The binder here faces a mixed surface, where hydrophobic side chains lie among acidic and basic ones, so it has to cover the greasy parts without leaving buried charges unpaired. The target is a DUF3489 domain-containing protein from Sphingomonadales, possibly just one domain of it, and the binder is a nanobody. Every verdict on binding comes from assessing the interface in a predicted structure, so neither structures nor outcomes are measured.

Target sequence: MSRTTRKAAEQANTSPEPTTKIGTVTALLQRKIGATLAEMMDATGWQPHSTRAVLTGLRKKGHVLEKSKRDDATCYRIVELA

Starting nanobody: QVQLQESGGGLVQAGGSLRLSCAASGSTSRINTMGWYRQAPGKLRELVAAINRFGQTNYADSVKGRFTISRDNAKNTVYLQMNSLKAEDTAVYYCNAYTIINRVIYDYWGQGTQVTVSS

This is the structural model for those sequences.
């Protein structure tokens, strides 16, 4: 594993610039497990249509997104950054 | 701020079953997703199964139909029922949880539990 502690994530939390909701969603999408619509909405407070619009915007910026299925939901993951 | 304790690993014959448990303690109200990863000698750590706070599950293709993840929210515990075990399932199994606090994602890992499947 790359870290013996989780202090690097907490140190990133002390950055002078705040983390945005789009930044959080992008980070979730970069994780190996990806994120479902429900997970992205829960992290941000966004409505479903707004959340889908962000996914469209990420694709337009050049990110490559992959879909997969969890039983009752679509899971999205960024497989290539712009 | 979250501690994860795995249990249930051990030695089992091929075709057998094991049930892993991972209990979360500490600041557990913000846990978004819990899951299991595994790492065999000489291999990269890989996702096995995950379950989020909405009950949505994810499984690696190699374990679908054999493994079942479940969550007891009252106990902040996730379980991995592993059936029809194969030698290829031999690995150290790690529990993972993440939280989102103030838009930042925090990961927590257990110490790992060894699962050994003998032929």
């Amino acid at each position: 594993m790359s870290r013996t502690t989780r202090k690097a994530a907490e140190q990133a939390n002390t950055s002078p610039e705040p983390t945005t909701k789009i930044g959080t969603v992008t980070a979730l999408l970069q994780r190996k497990i990806g994120a479902t619509l429900a997970e992205m909405m829960d992290a941000t407070g966004w409505q479903p249509h707004s959340t889908r619009a962000v996914l469209t915007g990420l694709r337009k910026k050049g990110h490559v997104l992959e879909k997969s299925k969890r039983d009752d939901a679509t899971c999205y993951r960024i497989v290539e950054l712009a | 701020q979250v501690q994860l304790q795995e249990s249930g690993g051990g030695l089992v014959q091929a075709g057998g079953s094991l049930r892993l448990s991972c209990a979360a303690s500490g600041s557990t109200s913000r846990i978004n997703t819990m899951g299991w990863y595994r790492q065999a000698p000489g291999k990269l750590r890989e996702l096995v199964a995950a379950i989020n706070r909405f009950g949505q599950t994810n499984y690696a293709d190699s374990v679908k139909g054999r493994f079942t993840i479940s969550r007891d929210n009252a106990k902040n515990t996730v379980y991995l029922q592993m059936n029809s075990l194969k030698a290829e399932d031999t690995a150290v199994y790690y529990c993972n949880a993440y939280t989102i606090i103030n838009r930042v994602i925090y990961d927590y890992w257990g110490q790992g539990t060894q699962v050994t499947v003998s032929s």

Residues are numbered sequentially along each chain, not by an antibody scheme. Replacements are always in the binder, and each design is compared with the parent sequence, the best one up to that point.

## Serine at 56

What does Q56S do in CDR2? Predicted affinity decreases sharply, and the binder has no reliable placement. In the parent sequence, Gln56 hydrogen-bonds to target Thr36 and rests against both it and Ala73. Serine is also polar, but is probably too short to span these residues.

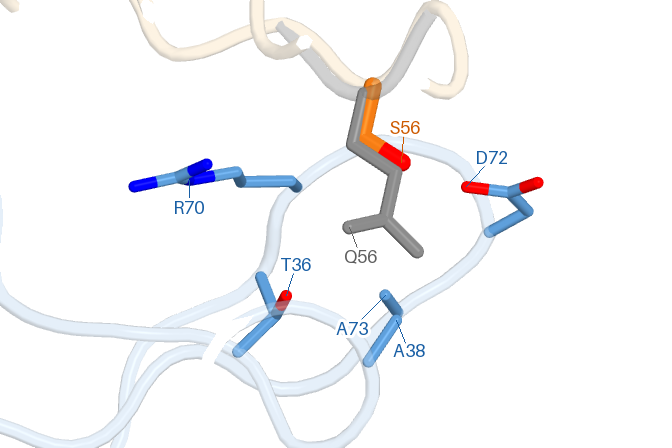
Q56S on the parent pose near target Thr36 and Ala73, with the old side chain gray, the new one orange and target residues blue. Dashes in these pictures mark polar contacts in a single prediction; the text counts only contacts that most of the models share.

## Positions 50, 98 and 107

How does A50T/Y98I/D107L fare? It comes out far behind in the prediction, without a settled pose. Binder Ala50 only grazes target Ile33, but in CDR3, Tyr98 lies against target Leu28 and Arg31, and Asp107 forms a salt bridge with that arginine. Losing both ring and charge may leave Arg31 poorly partnered, though no single replacement can be blamed.

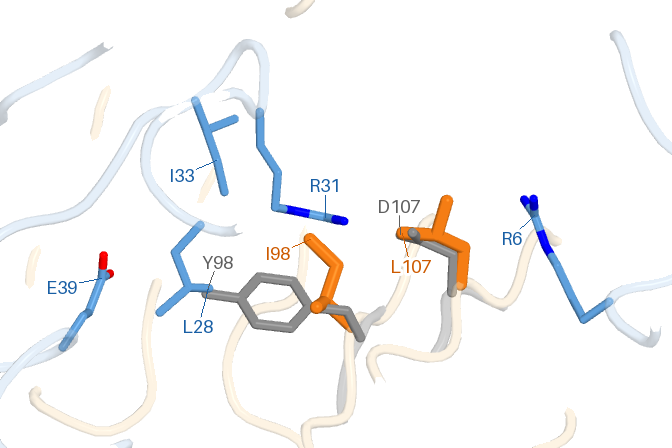
D107L and Y98I on the parent pose, near target Leu28, Arg31 and Ile33.

## Asparagine at 100

What follows from I100N in CDR3? The predicted effect is strongly negative, and the docking becomes uncertain. Binder Ile100 contacts Leu28 on a target helix. Asparagine is similar in size but polar, which suggests that this spot needs a hydrophobic side chain.

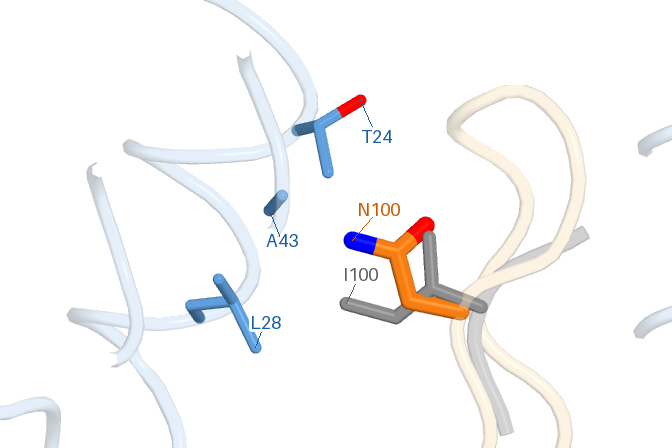
I100N on the parent pose, beside target Thr24, Leu28 and Ala43.

## Positions 56 and 58

What about Q56N/N58L? The modelled interaction gets much weaker, with no dependable pose. Asparagine keeps the amide with which binder Gln56 bonds to target Thr36, but is one carbon shorter. Leucine replaces binder Asn58 against target Arg70. Lost reach at 56 would fit the serine result, although the two effects are not separated.

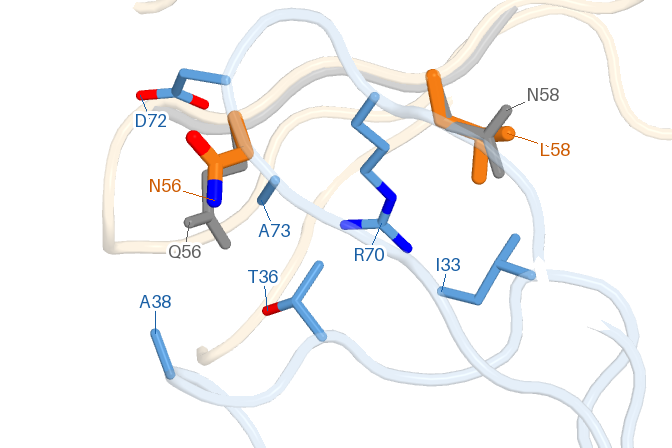
Q56N and N58L on the parent pose, near target Thr36, Arg70 and Ala73.

## Positions 52, 57 and 103

Where does N52R/T57K/R103Q land? It is predicted to diminish binding greatly, and no clear arrangement emerges. Binder Asn52 hydrogen-bonds to target Glu39, Thr57 skims target Arg70 and Asp71, and Arg103 bonds to the backbone of target Thr19. The new positive charges look complementary to the nearby acids, but long side chains may not fit there, and shortening 103 could also contribute.

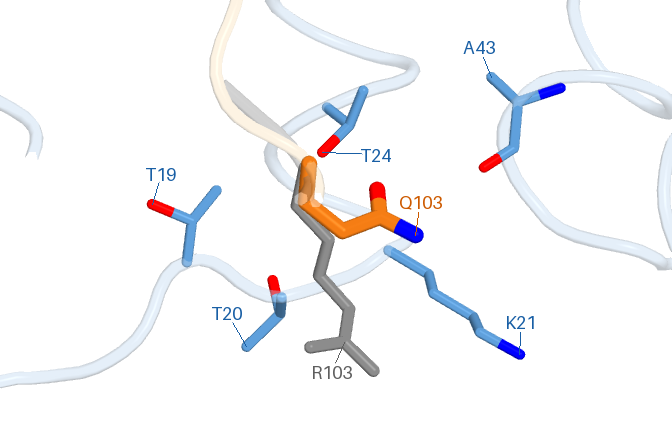
R103Q on the parent pose, near target Thr19, Thr20 and Thr24.

## Positions 50 and 56

How does the model treat A50G/Q56Y? Predicted affinity falls steeply, leaving the binder's position unresolved. Glycine removes a marginal contact with target Ile33, while tyrosine puts a rigid ring where flexible Gln56 meets target Thr36 and Ala73. A poor fit at 56 is plausible, but glycine could also loosen the binder's strand.

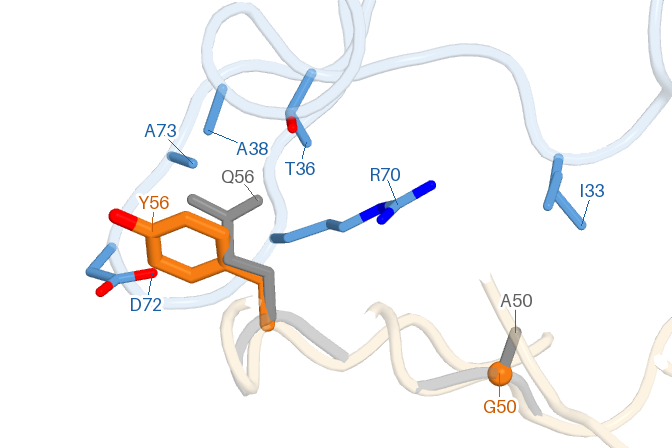
Q56Y and A50G on the parent pose, near target Ile33, Thr36 and Ala73.

## Phenylalanine at 52

What does N52F bring? Its predicted effect is heavily negative, and the complex cannot be placed with confidence. Binder Asn52 sits against target Glu39 and hydrogen-bonds to it. Phenylalanine cannot make that bond and probably crowds the carboxylate with a bulky, nonpolar ring.

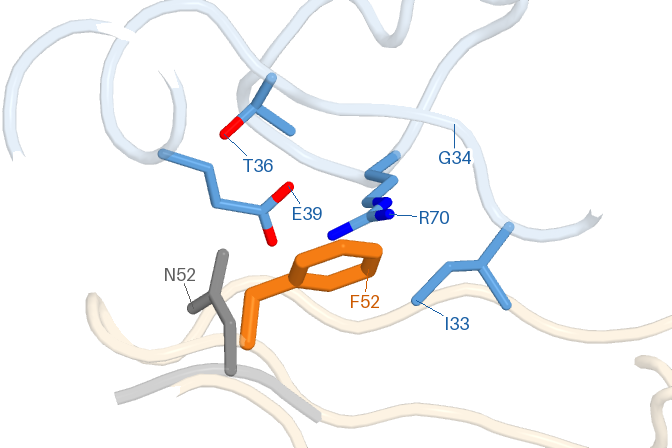
N52F on the parent pose, near target Ile33, Thr36 and Glu39.

## Positions 107 and 108

What happens with D107Y/Y108Q at the end of CDR3? This design falls far behind in the prediction and lacks a trustworthy pose. It gives up the salt bridge from binder Asp107 to target Arg31, with no new acid to take over. Binder Tyr108 has no lasting target contact, but might support the loop.

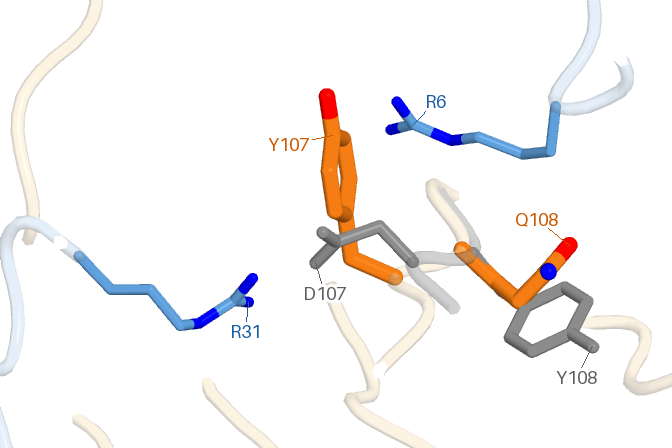
D107Y and Y108Q on the parent pose, near target Arg6 and Arg31.

## Positions 34, 58 and 107

What comes of M34D/N58L/D107L? Predicted affinity increases, and this becomes the parent sequence. In CDR1, Met34 makes no steady target contact, whereas Asp34 forms a salt bridge with target Arg31 and touches Ile33, despite lying near the like charge of Glu39. Leu107 gives up the old bridge to Arg31, and Leu58 keeps the contact with target Arg70.

The pose shifts too. Binder Arg30 pairs with target Asp42, and the backbones of binder Gln56 and Thr57 bond to target Arg70 and Asp71, respectively. Binder Ile100 leaves target Leu28, and Ile105 leaves Arg31.

N58L and D107L both appear in earlier losing designs, so their company matters. Relocating the acid that serves Arg31 may be what makes the loss of Asp107 tolerable, but the gain belongs to the three together.

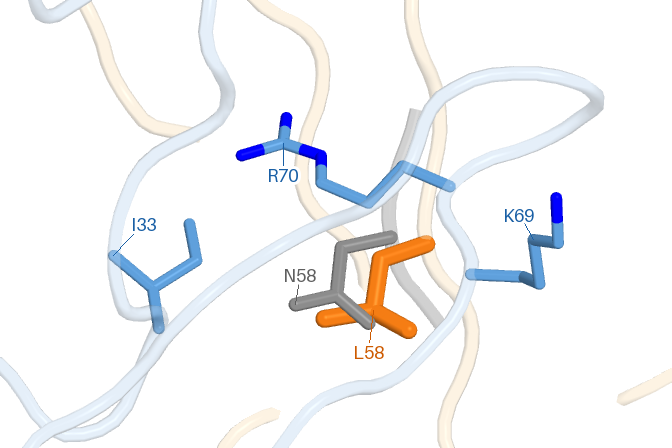
N58L beside target Ile33, Lys69 and Arg70.

## Positions 54 and 58

How does F54W/L58D compare? The modelled interaction weakens drastically, and the pose is no longer credible. Binder Phe54 covers target Ala38, Glu39 and Asp42 on a helix, where tryptophan may be too large. Aspartate could in principle pair with target Arg70, but it sacrifices the nonpolar surface of Leu58. Either change may be responsible.

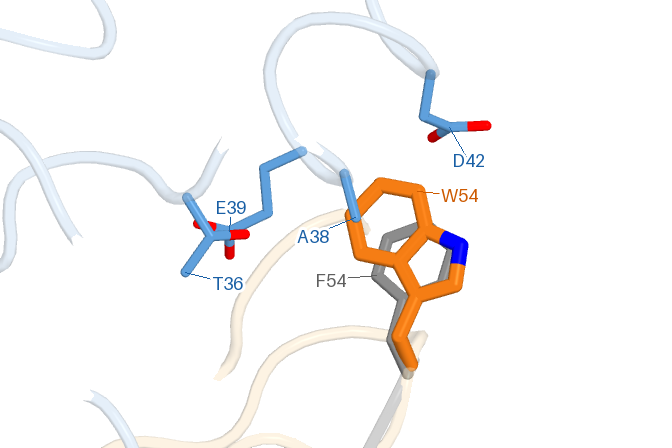
F54W on the parent pose, against target Ala38, Glu39 and Asp42.

## Positions 52 and 105

What is the effect of N52G/I105L? Predicted affinity is about unchanged, so the parent sequence stays. Gly52 loses the hydrogen bond to target Glu39, while the backbone of binder Arg53 gains one. Leu105 keeps target Ala27 and Leu28, trading Thr24 for packing and a backbone bond with Ala12. Binder Gln56 moves from target Thr36 to lie against Arg70. Gains and losses may cancel, and the tolerance of glycine suggests that bulk is the greater problem at 52.

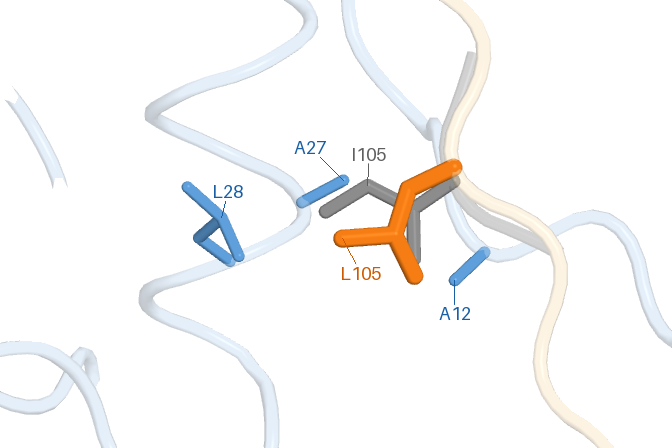
I105L near target Ala12, Ala27 and Leu28, with the parent laid onto the new pose.

## Positions 98 and 104

How does Y98V/V104P turn out in CDR3? The modelled interaction gets far weaker, and the binder finds no definite position. Valine is probably too small to cover target Leu28 and Arg31 as the ring of Tyr98 does. Binder Val104 has no regular target contact, but proline restricts the backbone and could reshape the loop, so the cause may lie at either position.

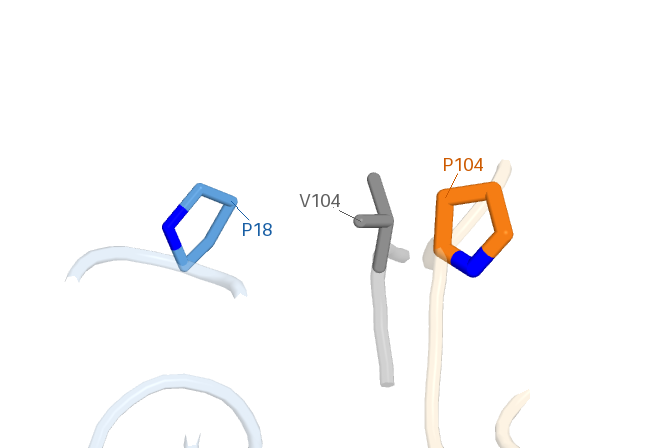
V104P on the parent pose, near target Pro18.

## Arginine at 106

What does Y106R change in CDR3? The predicted effect is neutral, and the replacement is not kept. Neither tyrosine nor arginine holds a steady target contact here, which probably explains the indifference. Nearby, binder Val104 picks up target Glu17, and binder Ile105 loses target Thr24.

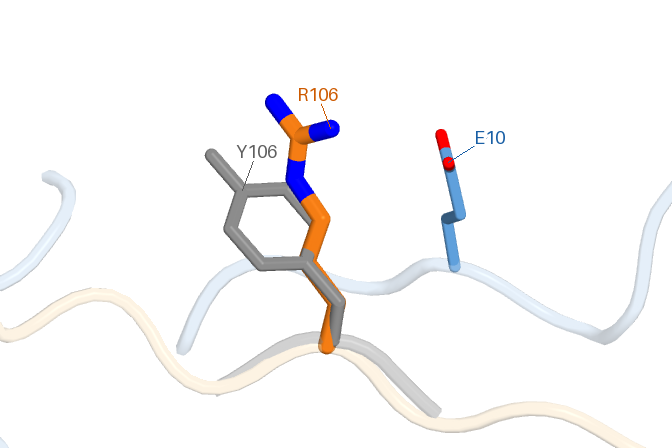
Y106R near target Glu10, with the parent laid onto the new pose.

## Positions 34 and 103

How does D34Y/R103Q perform? It is predicted to diminish binding severely, with no firm placement. Tyrosine removes the salt bridge from binder Asp34 to target Arg31. Glutamine shortens binder Arg103, which lies along target Thr19, Thr20 and Lys21. Both remove like-charge neighbors, at target Glu39 and Lys21 respectively, but the lost contacts seem to matter more.

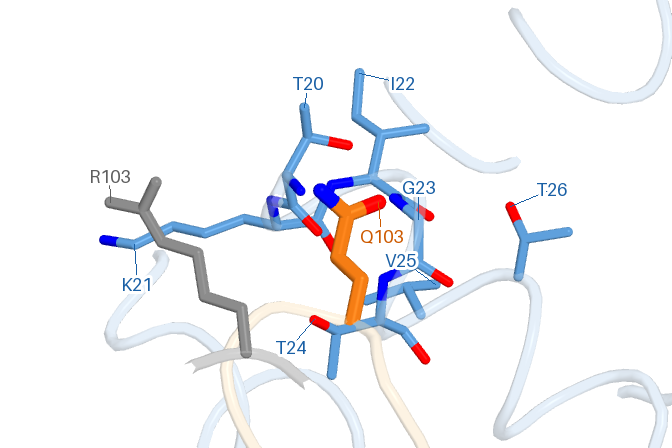
R103Q on the parent pose, near target Thr20, Lys21 and Thr24.

## Leucine at 105

What does I105L do alone? The modelled interaction gets stronger, making this the new parent sequence. Isoleucine contacts target Thr24, Ala27 and Leu28, while leucine contacts only the last two. The contacts do not explain the gain, though branching farther from the backbone may suit this helix face. The result also hints that N52G cancels a benefit in the earlier pair.

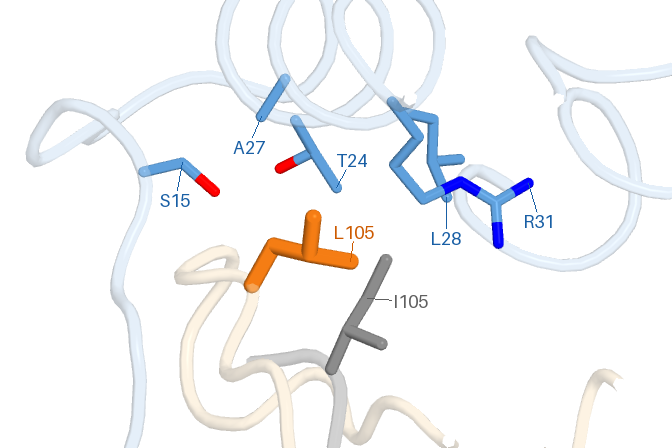
I105L beside target Thr24, Ala27 and Leu28.

## Positions 103 and 105

What results from R103G/L105I? Predicted affinity decreases greatly. Gly103 keeps its backbone bond to target Thr24, but loses the arginine's bond to the Thr19 backbone and its packing along Thr19, Thr20 and Lys21. Ile105 regains Thr24, yet undoes the previous improvement. The size of the drop suggests that losing the arginine adds a cost of its own.

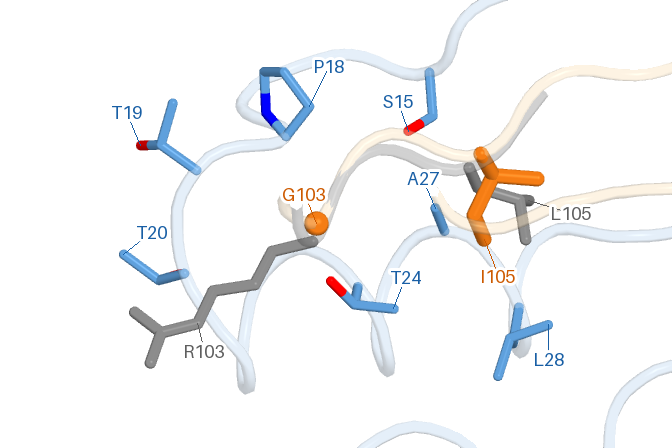
L105I and R103G near target Thr19, Thr20, Thr24, Ala27 and Leu28.

## Positions 30, 98 and 107

Where does R30N/Y98A/L107V stand? It trails by a wide margin in the prediction, and its pose is unreliable. Asparagine cannot keep the salt bridge from binder Arg30 to target Asp42. Alanine strips away the ring covering target Leu28 and Arg31, and valine shortens Leu107, which by now also touches Arg31. Any of these losses could contribute.

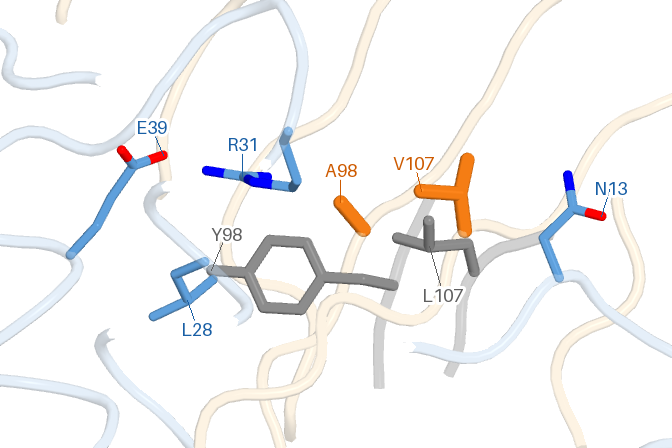
L107V and Y98A on the parent pose, near target Leu28 and Arg31.

## Positions 57, 98 and 104

What about T57V/Y98F/V104I? The predicted effect is negative. Val57 keeps the backbone bonds to target Asp71 but lacks the hydroxyl that gives threonine a further bond. Phe98 still covers target Leu28 and Arg31, and binder position 104 switches from target Pro18 to Gln11. The lost bond is a plausible cause, though it is not tested alone.

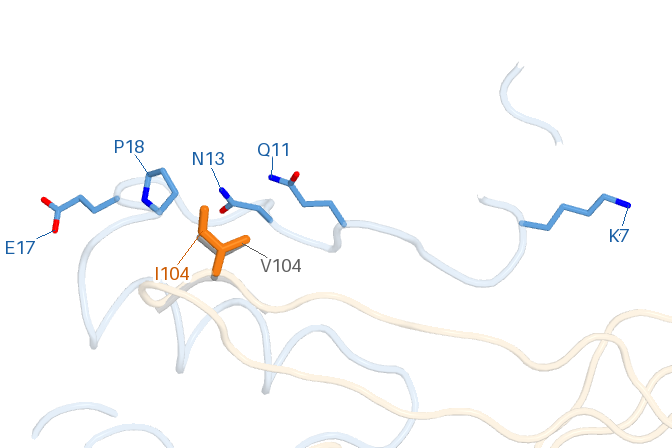
V104I near target Gln11, Glu17 and Pro18.

## Positions 33 and 106

What does T33I/Y106H do? It is predicted to boost binding, and both replacements are kept. Neither binder position, 33 in CDR1 or 106 in CDR3, touches the target consistently before or after. Contacts therefore offer no explanation, and an effect on loop shape is only a guess.

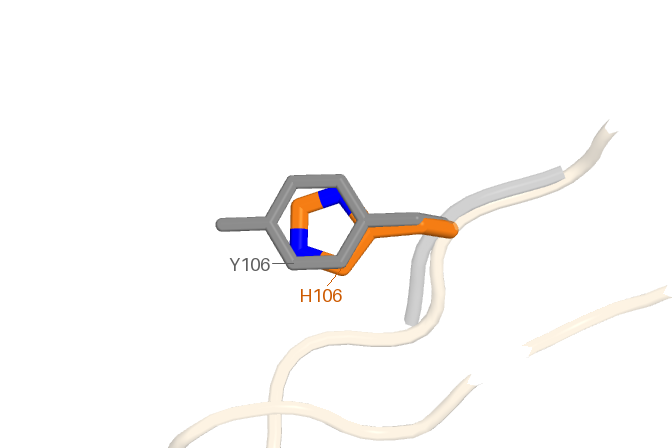
Y106H with the parent laid onto the new pose and no target residue close enough to draw.

## What the predictions favor

The best design carries T33I/M34D/N58L/I105L/Y106H/D107L. It comes out far ahead of the start in the prediction, with a confidently modelled interface.

Final nanobody: QVQLQESGGGLVQAGGSLRLSCAASGSTSRINIDGWYRQAPGKLRELVAAINRFGQTLYADSVKGRFTISRDNAKNTVYLQMNSLKAEDTAVYYCNAYTIINRVLHLYWGQGTQVTVSS

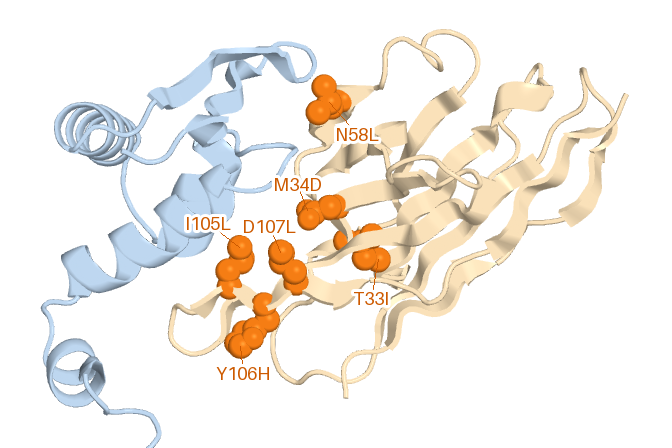
The final complex, with the target pale blue, the binder pale orange and side chains that differ from the start as orange spheres.

The predictions favor an acidic partner for target Arg31, supplied by binder Asp34, together with an aromatic ring at 98 over Arg31 and Leu28. Along the same target helix, they favor hydrophobic isoleucine at binder 100 and leucine at 105, with the long Arg103 reaching target Thr20 and Lys21.

On the acidic helix, binder Arg30 and Arg53 pair with target Asp42, Phe54 covers the surface, and compact Asn52 bonds to Glu39. Binder Gln56 supplies the reach to target Thr36, and Thr57 offers a hydroxyl to Asp71. Nonpolar Leu47, Ala50 and Leu58 of the binder gather around target Ile33. Several of these roles rest on modelled contacts or combined replacements rather than single tests.

The clearest things to avoid are a short side chain at binder 56, a bulky one at 52 and a polar one at 100. Designs that shrink Arg103, remove the ring at 98 or leave target Arg31 without an acid also fare poorly in the predictions.